The target is a STAS domain-containing protein from Vibrio: MDCLLPESLDISTVLDTTTQYQHWLTQASTLHINASEVVRVDAAGIQALTALFLTAKRNQIEVQLINPTNLLLEGISTLGLKEQFEKSNSVGE

The starting antibody Fv, numbered sequentially along each chain, is: VH: EVQLVQSGAEVKKPGESLKISCKGSGYNFDYHLIGWVRQMPGKGLEWMGIIAPLVGIARYSPSFQGQVTISADKSITTAYLQWSSLKASDTAMYYCARIYPGDPGEFDLLWGQGTLVTVSS VL: DIVMTQTPLSSPVTLGQPASISCRSSQSLLNKQGNSLLSWLQQRPGQPPRLLIYEASKRASGVPDRFSGSGAGTDFTLKISRVEAEDVGVYYCMQHLQLPFTFGGGTKVEIK

Predicted structure:
């Protein structure tokens, strides 16, 4: 299932994106999270995206980050959350 | 009004455990990072680690990895710094700080008042 | 770890005169957007630290315009155009480009 992230992953959008993430988690056993349009991030948006990936892995849903922008990758790295976005179906690591 | 309020000063003996707290208010606690900073008497500032409260993930500076535990309880908007066995060298002022790494051009760093920890025989 | 080196260690200054503090990082602090992720903090005696400058040159809210930051990449300067009695304290640079975040050793500003 192909899922497009909005341009902003930040405090102003985090409640809407969290609702969308919860919906995607009910729709398929494989999620391709397309981040090609992400041009604004903050710690709120990055944490919410990380929560999507953690929840997917716990529920045996395959999840992959597709076409992330440099801004998003830098934000993830700055928060020390890079490992959470590496491809893995394992739970309880 | 955004505030970080830390727990009061502590006097402990070597080998004792300790958990100090940092309560955030006036903002959405879950969505902002909390860091802990040590300042030994007469010395500079050292980052100990950070926590992302929404996801419960902490990252430590190498010299503090395995030495302390950083945690958060979102239900009471509180972050913690914890030692299982204190040493005299843990005598210091400890600050919590809220970190708001936003877009390029936006950064904020809000500090708690500090918690003095004294560890002596 | 990114090593942050501050000079001078101590800066005694006559009231009303300028002060200048240098910070050098062991590697570039430029992110991919071209912003230098370098902050300056002030710690007055007996107080917690306070953010003065972020992204090398941007003043935090409520910070007087006598404080200015400059530099990019690896070399940064904090200037106080006219030192006032309330400016006494220790000043730190800090990088937040990568974990672990790191501080400079500090520069003590005092009135002589």
């Amino acid at each position: 299932m192909d899922c497009l992230l909005p341009e902003s992953l930040d405090i102003s959008t985090v409640l809407d994106t969290t609702t969308q993430y919860q919906h995607w988690l009910t729709q398929a056993s494989t999620l391709h999270i397309n981040a090609s349009e992400v041009v604004r991030v903050d710690a709120a948006g990055i944490q919410a995206l990380t929560a999507l990936f953690l929840t997917a892995k716990r529920n045996q849903i395959e999840v992959q980050l597709i076409n992330p922008t440099n801004l998003l990758l830098e934000g993830i790295s700055t928060l020390g959350l890079k490992e959470q976005f590496e491809k893995s179906n394992s739970v309880g690591e | 009004e955004v505030q970080l309020v830390q727990s009061g000063a502590e006097v402990k003996k070597p080998g004792e455990s300790l958990k100090i707290s940092c309560k955030g208010s006036g903002y959405n606690f879950d969505y902002h990072l909390i860091g802990w900073v040590r300042q030994m008497p007469g010395k500079g500032l050292e980052w100990m680690g950070i926590i992302a409260p929404l996801v419960g993930i902490a990252r430590y500076s190498p010299s503090f990895q395995g030495q302390v535990t950083i945690s958060a309880d979102k239900s009471i908007t509180t972050a913690y710094l914890q030692w299982s066995s204190l040493k005299a060298s843990d005598t210091a002022m400890y600050y919590c700080a809220r970190i708001y790494p936003g877009d390029p051009g936006e950064f904020d760093l809000l500090w708690g008042q500090g918690t003095l920890v004294t560890v002596s025989s | 770890d990114i090593v942050m080196t501050q000079t001078p260690l101590s800066s005694p200054v006559t009231l009303g005169q300028p002060a200048s503090i240098s910070c050098r990082s062991s590697q570039s602090l430029l992110n991919k957007q071209g912003n230098s992720l370098l902050s300056w903090l002030q710690q007055r005696p007996g107080q917690p630290p306070r953010l003065l400058i972020y992204e090398a040159s941007k003043r935090a809210s409520g910070v007087p315009d006598r404080f200015s930051g400059s530099g990019a990449g690896t070399d940064f300067t904090l200037k106080i155009s006219r030192v006032e009695a309330e400016d006494v304290g220790v000043y730190y640079c800090m990088q937040h480009l990568q974990l672990p975040f790191t501080f400079g050793g500090g520069t003590k500003v005092e009135i002589k």

Every structure and binding outcome described here is a computational prediction, and none has been measured.

Light K32H, in CDR-L1, ranks worse than the starting sequence. Light Lys32 lies against target Asn70 and Glu74, and its backbone forms a hydrogen bond with Glu74. Histidine keeps both neighbours but loses that bond, while heavy Tyr31 loses contact with target Ile11. These losses may outweigh a new contact between light Leu99 and target Leu79.

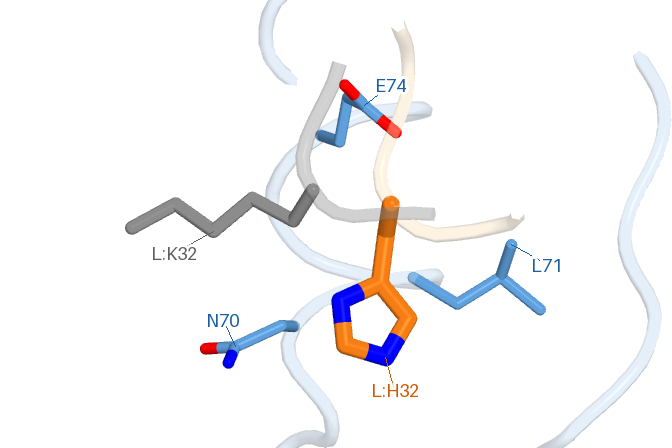
Light K32H is shown with the old side chain in gray, the new one in orange, and target Asn70, Leu71 and Glu74 in blue. In every panel, a dashed line is a polar contact in that particular model; the discussion ignores those that don't recur across predictions.

With heavy A52N, in CDR-H2, predicted binding is far weaker. The alanine methyl group rests against Gln47 on a target helix, whereas the asparagine variant cannot be placed reliably on the target. There is probably too little room here for a larger, polar side chain.

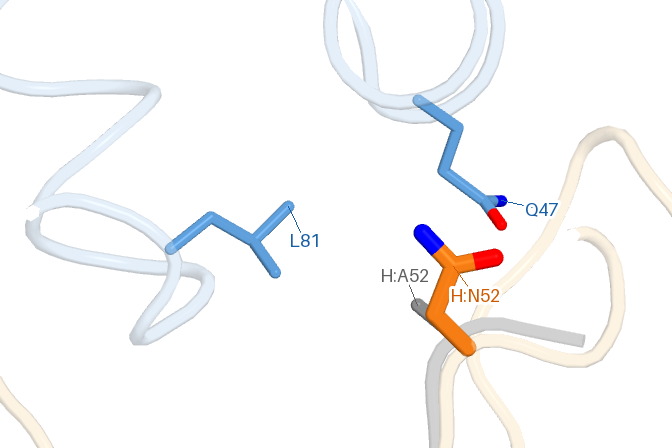
Heavy A52N is overlaid on the parent pose, beside target Gln47 and Leu81.

Heavy I50Y, also in CDR-H2, ranks about the same as the parent sequence and is not kept. Isoleucine only grazes target Leu79. With tyrosine the antibody adopts a different pose, in which the ring brushes target Ala43 and Ala44, so the extra bulk adds no substantial contact.

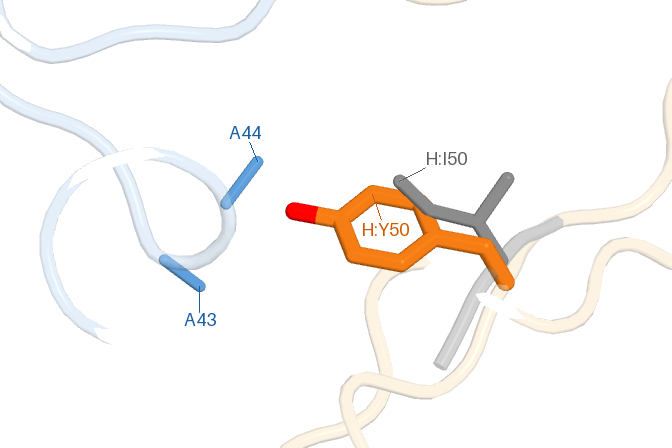
Heavy I50Y is shown near target Ala43 and Ala44, with the parent antibody overlaid on the variant's pose.

The heavy I57Y variant ranks far worse. In the parent sequence this CDR-H2 isoleucine sits against target Leu81 and Gln84, but with tyrosine no dependable complex is predicted. This helical surface may accommodate a branched aliphatic group more easily than a long, rigid ring.

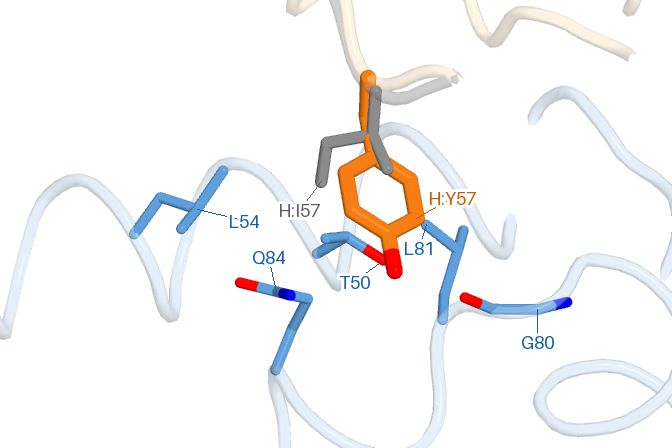
Heavy I57Y is overlaid on the parent pose, among target Thr50, Leu54, Gly80, Leu81 and Gln84.

Light L99A, in CDR-L3, weakens predicted binding. Leucine contacts target Thr78, and shortening it to alanine leaves the antibody's placement uncertain. A methyl group probably cannot reach far enough to maintain this nonpolar contact.

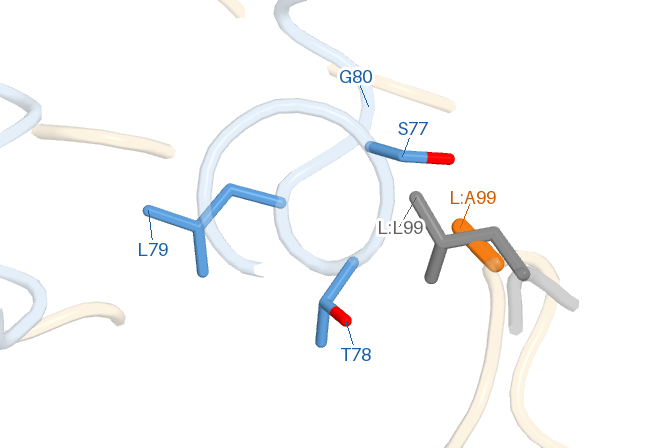
Light L99A is shown beside target Ser77, Thr78, Leu79 and Gly80.

For heavy I57F, predicted binding is far weaker. The isoleucine contacts with target Leu81 and Gln84 again give way to an unreliable pose. Because phenylalanine lacks the tyrosine hydroxyl, the aromatic ring itself is the likely difficulty in both variants.

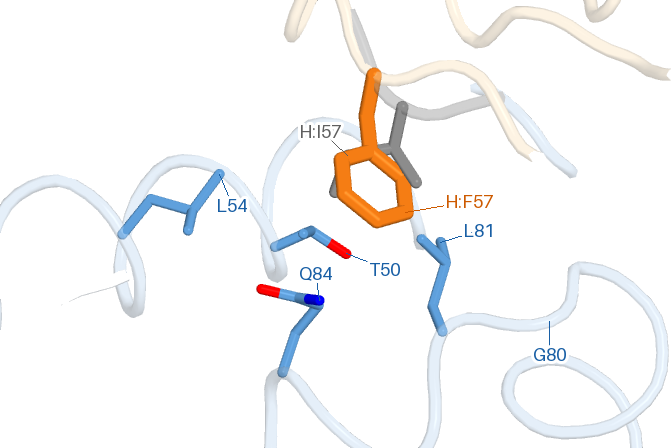
Heavy I57F is shown with target Thr50, Leu54, Gly80, Leu81 and Gln84.

Light K32S ranks far better and becomes the parent sequence. Serine gives up the lysine's packing against target Asn70 and Glu74, retains the backbone hydrogen bond to Glu74, and adds a side-chain hydrogen bond to the same residue. A hydroxyl is a good partner for a carboxylate, but the gain could also come from removing the long, flexible lysine.

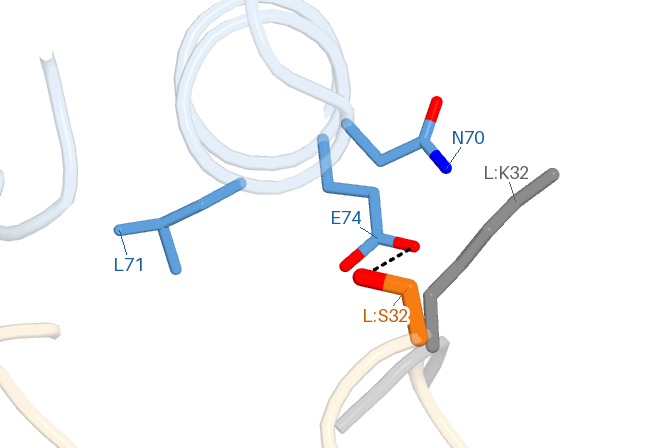
Light K32S is shown beside target Asn70, Leu71 and Glu74.

On this background, light L99F ranks worse. The ring makes only marginal contact with target Thr78, against which leucine fits closely. Elsewhere, the heavy Arg59 salt bridge to target Glu83, the heavy Tyr100 hydrogen bond to target Asp42 and the heavy Tyr31 contact with target Ile11 are lost. Heavy Pro101 gains contact with target Asp42, and the light Leu97 backbone bonds to target Thr78, apparently without making up the difference.

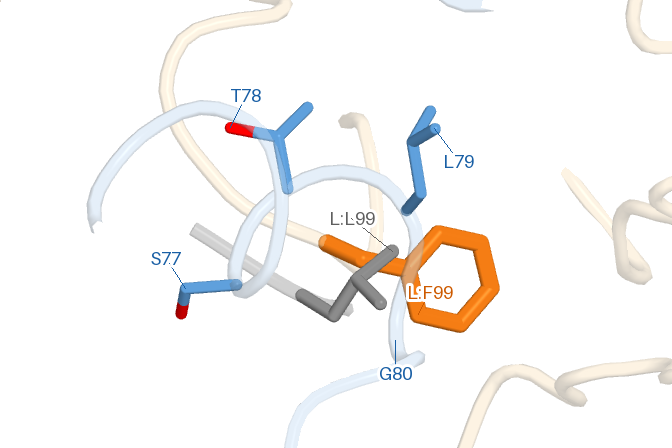
Light L99F is shown with target Ser77, Thr78, Leu79 and Gly80.

Predicted binding is far weaker with light Q33W. This CDR-L1 glutamine lies against target Leu71, while the tryptophan variant has no well-defined position on the target. Although leucine is a plausible partner for an indole, the large ring may not fit here.

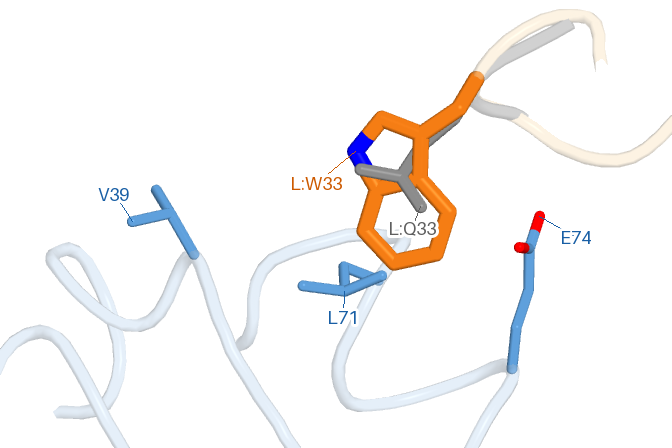
Light Q33W is overlaid on the parent pose, near target Val39, Leu71 and Glu74.

Heavy D103S, in CDR-H3, ranks better and is carried forward. Aspartate contacts target Arg40 and hydrogen-bonds to the backbone of target Val41, but it also lies near the like charge of target Asp10. Serine loses the Arg40 contact, keeps the bond to Val41 and adds a backbone-to-backbone bond with it. A small, neutral side chain plausibly relieves repulsion while letting the two loops pair.

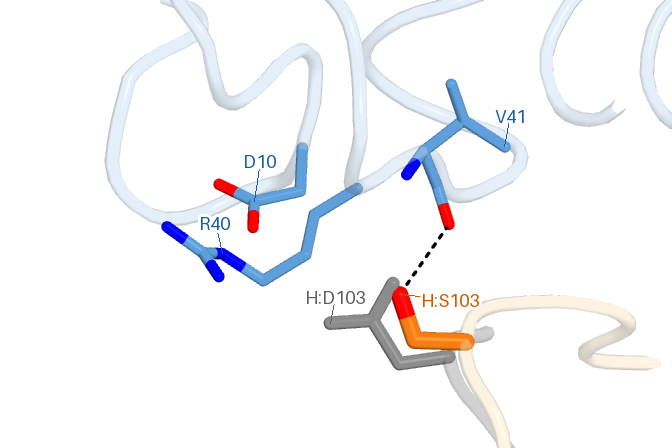
Heavy D103S is shown beside target Asp10, Arg40 and Val41.

At the neighbouring position, heavy P104Y strengthens predicted binding and joins the parent sequence. Proline has no consistent contact with the target, whereas tyrosine hydrogen-bonds to the backbone of target Val39 and rests against target Leu71. Its polar tip and nonpolar ring appear to suit a site where exposed backbone adjoins a hydrophobic side chain.

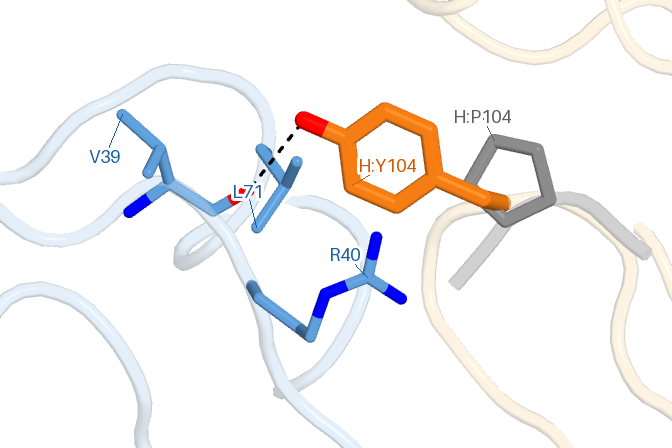
Heavy P104Y is shown with target Val39, Arg40 and Leu71.

The CDR-H1 substitution heavy H32Y ranks better and is retained. Histidine only skims target Gln47, while tyrosine forms a hydrogen bond to it through its backbone. Heavy Tyr100 also gains contact with target Ile11, as does heavy Pro101 with target Ala43. Since the new bond does not involve the side chain, the ring may act indirectly by settling the surrounding loops.

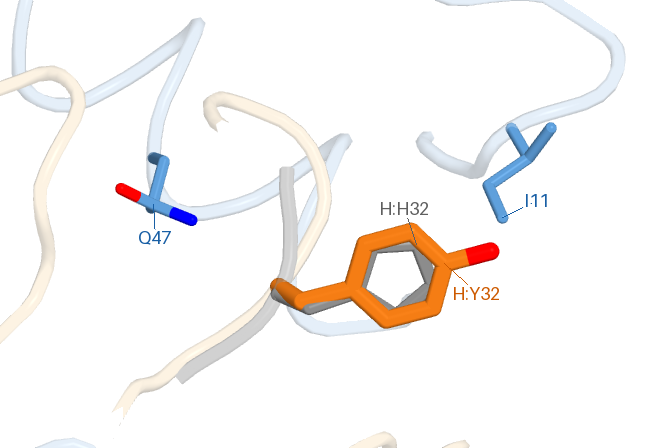
Heavy H32Y is shown near target Ile11 and Gln47.

Heavy Y32F leaves predicted binding essentially unchanged, so tyrosine stays. The backbone hydrogen bond to target Gln47 persists with phenylalanine, suggesting that the tyrosine hydroxyl contributes little.

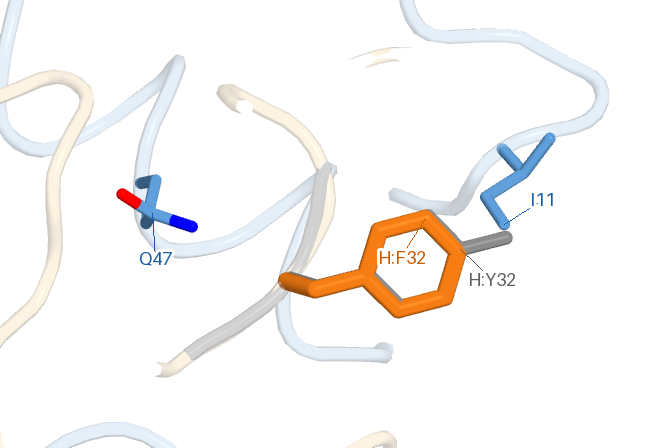
Heavy Y32F is shown near target Ile11 and Gln47.

Light S32Y ranks about level with the parent sequence, which keeps serine. Tyrosine preserves the backbone hydrogen bond to target Glu74 and exchanges the side-chain bond for contact with target Asn70. Neither small size nor the serine's side-chain bond therefore seems essential. The contacts do not fully explain why lysine, which touches Asn70 and makes the backbone bond too, fares worse than serine.

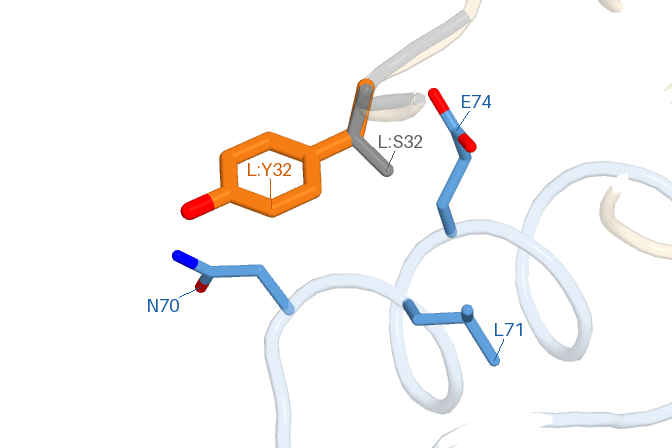
Light S32Y is shown beside target Asn70, Leu71 and Glu74.

Heavy V55F, in CDR-H2, gives weaker predicted binding. Valine fits against target Thr50, Ala51 and Leu54, and phenylalanine keeps these contacts while also reaching target Gln47. However, heavy Ala52 and heavy Leu54 both lose their packing against Gln47, and the latter also loses its backbone hydrogen bond to it. The ring appears to gain its contact by displacing its neighbours.

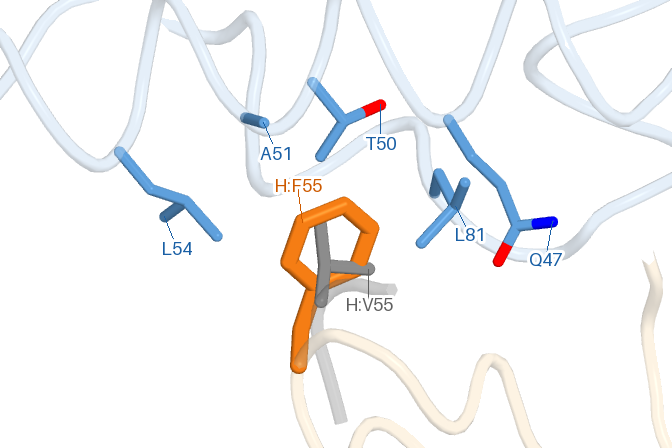
Heavy V55F is shown among target Gln47, Thr50, Ala51, Leu54 and Leu81.

With heavy L33I, in CDR-H1, the ranking is much the same, and leucine is kept. Both isomers contact target Leu79. Isoleucine also reaches target Ala43 and Gln47, and light Leu99 gains contact with target Leu79, but these additions bring no clear predicted benefit.

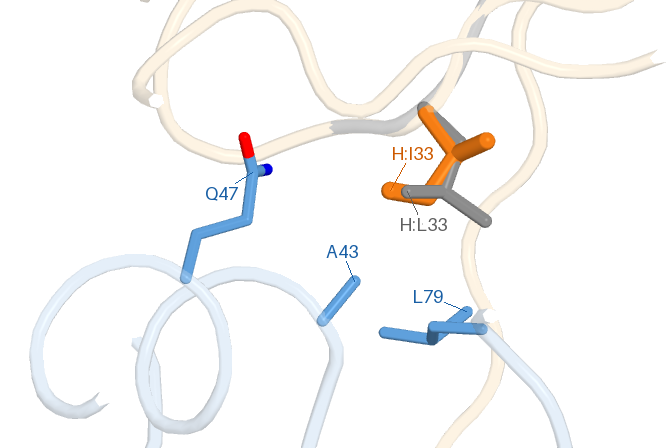
Heavy L33I is shown with target Ala43, Gln47 and Leu79.

Heavy S103R ranks far worse. In the parent sequence, serine bonds to the target Val41 backbone through both its own backbone and its hydroxyl, and it nestles against target Val41 and Leu71. Arginine loses these bonds and makes only glancing contact with target Arg40 and Val41. Heavy Tyr32 also loses its bond to target Gln47, and heavy Tyr104 its contact with target Leu71. Arginine's bulk, perhaps together with repulsion from target Arg40, probably keeps the loops from pairing.

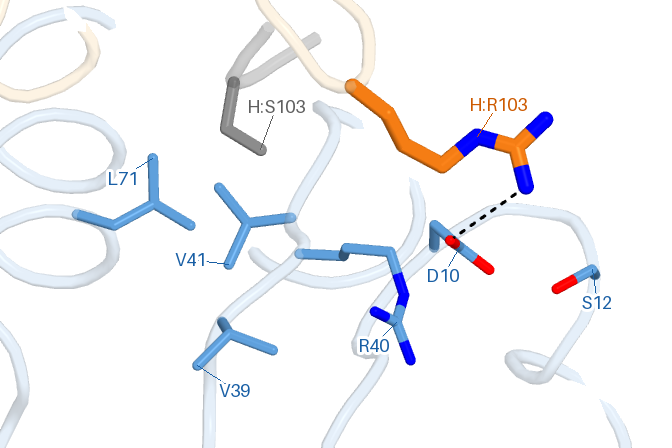
Heavy S103R is shown among target Asp10, Ser12, Val39, Arg40, Val41 and Leu71.

The best design overall combines light K32S with heavy H32Y+D103S+P104Y. It ranks far better than the starting sequence, and its interface is predicted with confidence.

Its sequence is: VH: EVQLVQSGAEVKKPGESLKISCKGSGYNFDYYLIGWVRQMPGKGLEWMGIIAPLVGIARYSPSFQGQVTISADKSITTAYLQWSSLKASDTAMYYCARIYPGSYGEFDLLWGQGTLVTVSS VL: DIVMTQTPLSSPVTLGQPASISCRSSQSLLNSQGNSLLSWLQQRPGQPPRLLIYEASKRASGVPDRFSGSGAGTDFTLKISRVEAEDVGVYYCMQHLQLPFTFGGGTKVEIK

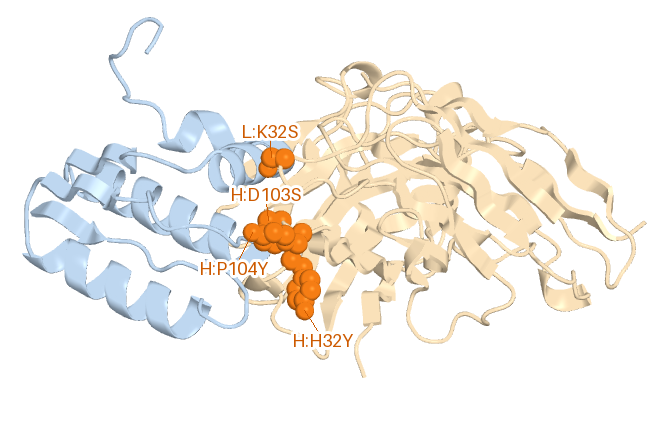
The final complex is shown with the target in pale blue, the antibody in pale orange, and side chains that differ from the start as orange spheres.

Against this target, the predictions favor a CDR-H3 that pairs closely with the target backbone from Val39 to Ala43. This calls for a small, neutral hydrogen-bonding residue such as serine at heavy position 103, and tyrosine at heavy position 104 to span target Val39 and Leu71. In the final model, heavy Tyr100 also bonds to target Asp42 and heavy Pro101 meets target Ala43. Salt bridges join heavy Glu106 to target Arg40 and heavy Arg59 to target Glu83, although no variant tests these supporting residues.

Along the target helix bearing Gln47, the predictions favor tyrosine or phenylalanine at heavy position 32, next to heavy Tyr31, which covers target Ile11, Val14 and Ala44. CDR-H2 does best with compact aliphatic side chains at heavy Ala52, Val55 and Ile57, and either leucine or isoleucine serves at heavy position 33. In the light chain, the preferred residues are serine or tyrosine at position 32, with a backbone bond to target Glu74, together with Gln33 against target Leu71 and Leu99 against target Thr78.

The predictions argue against aromatic rings at heavy positions 55 and 57, asparagine at heavy 52, histidine at heavy 32, and aspartate or arginine at heavy 103. They likewise disfavor lysine or histidine at light 32, tryptophan at light 33, and alanine or phenylalanine at light 99. Added bulk is most promising where a position has little contact with the target and the existing backbone hydrogen bonds can be preserved.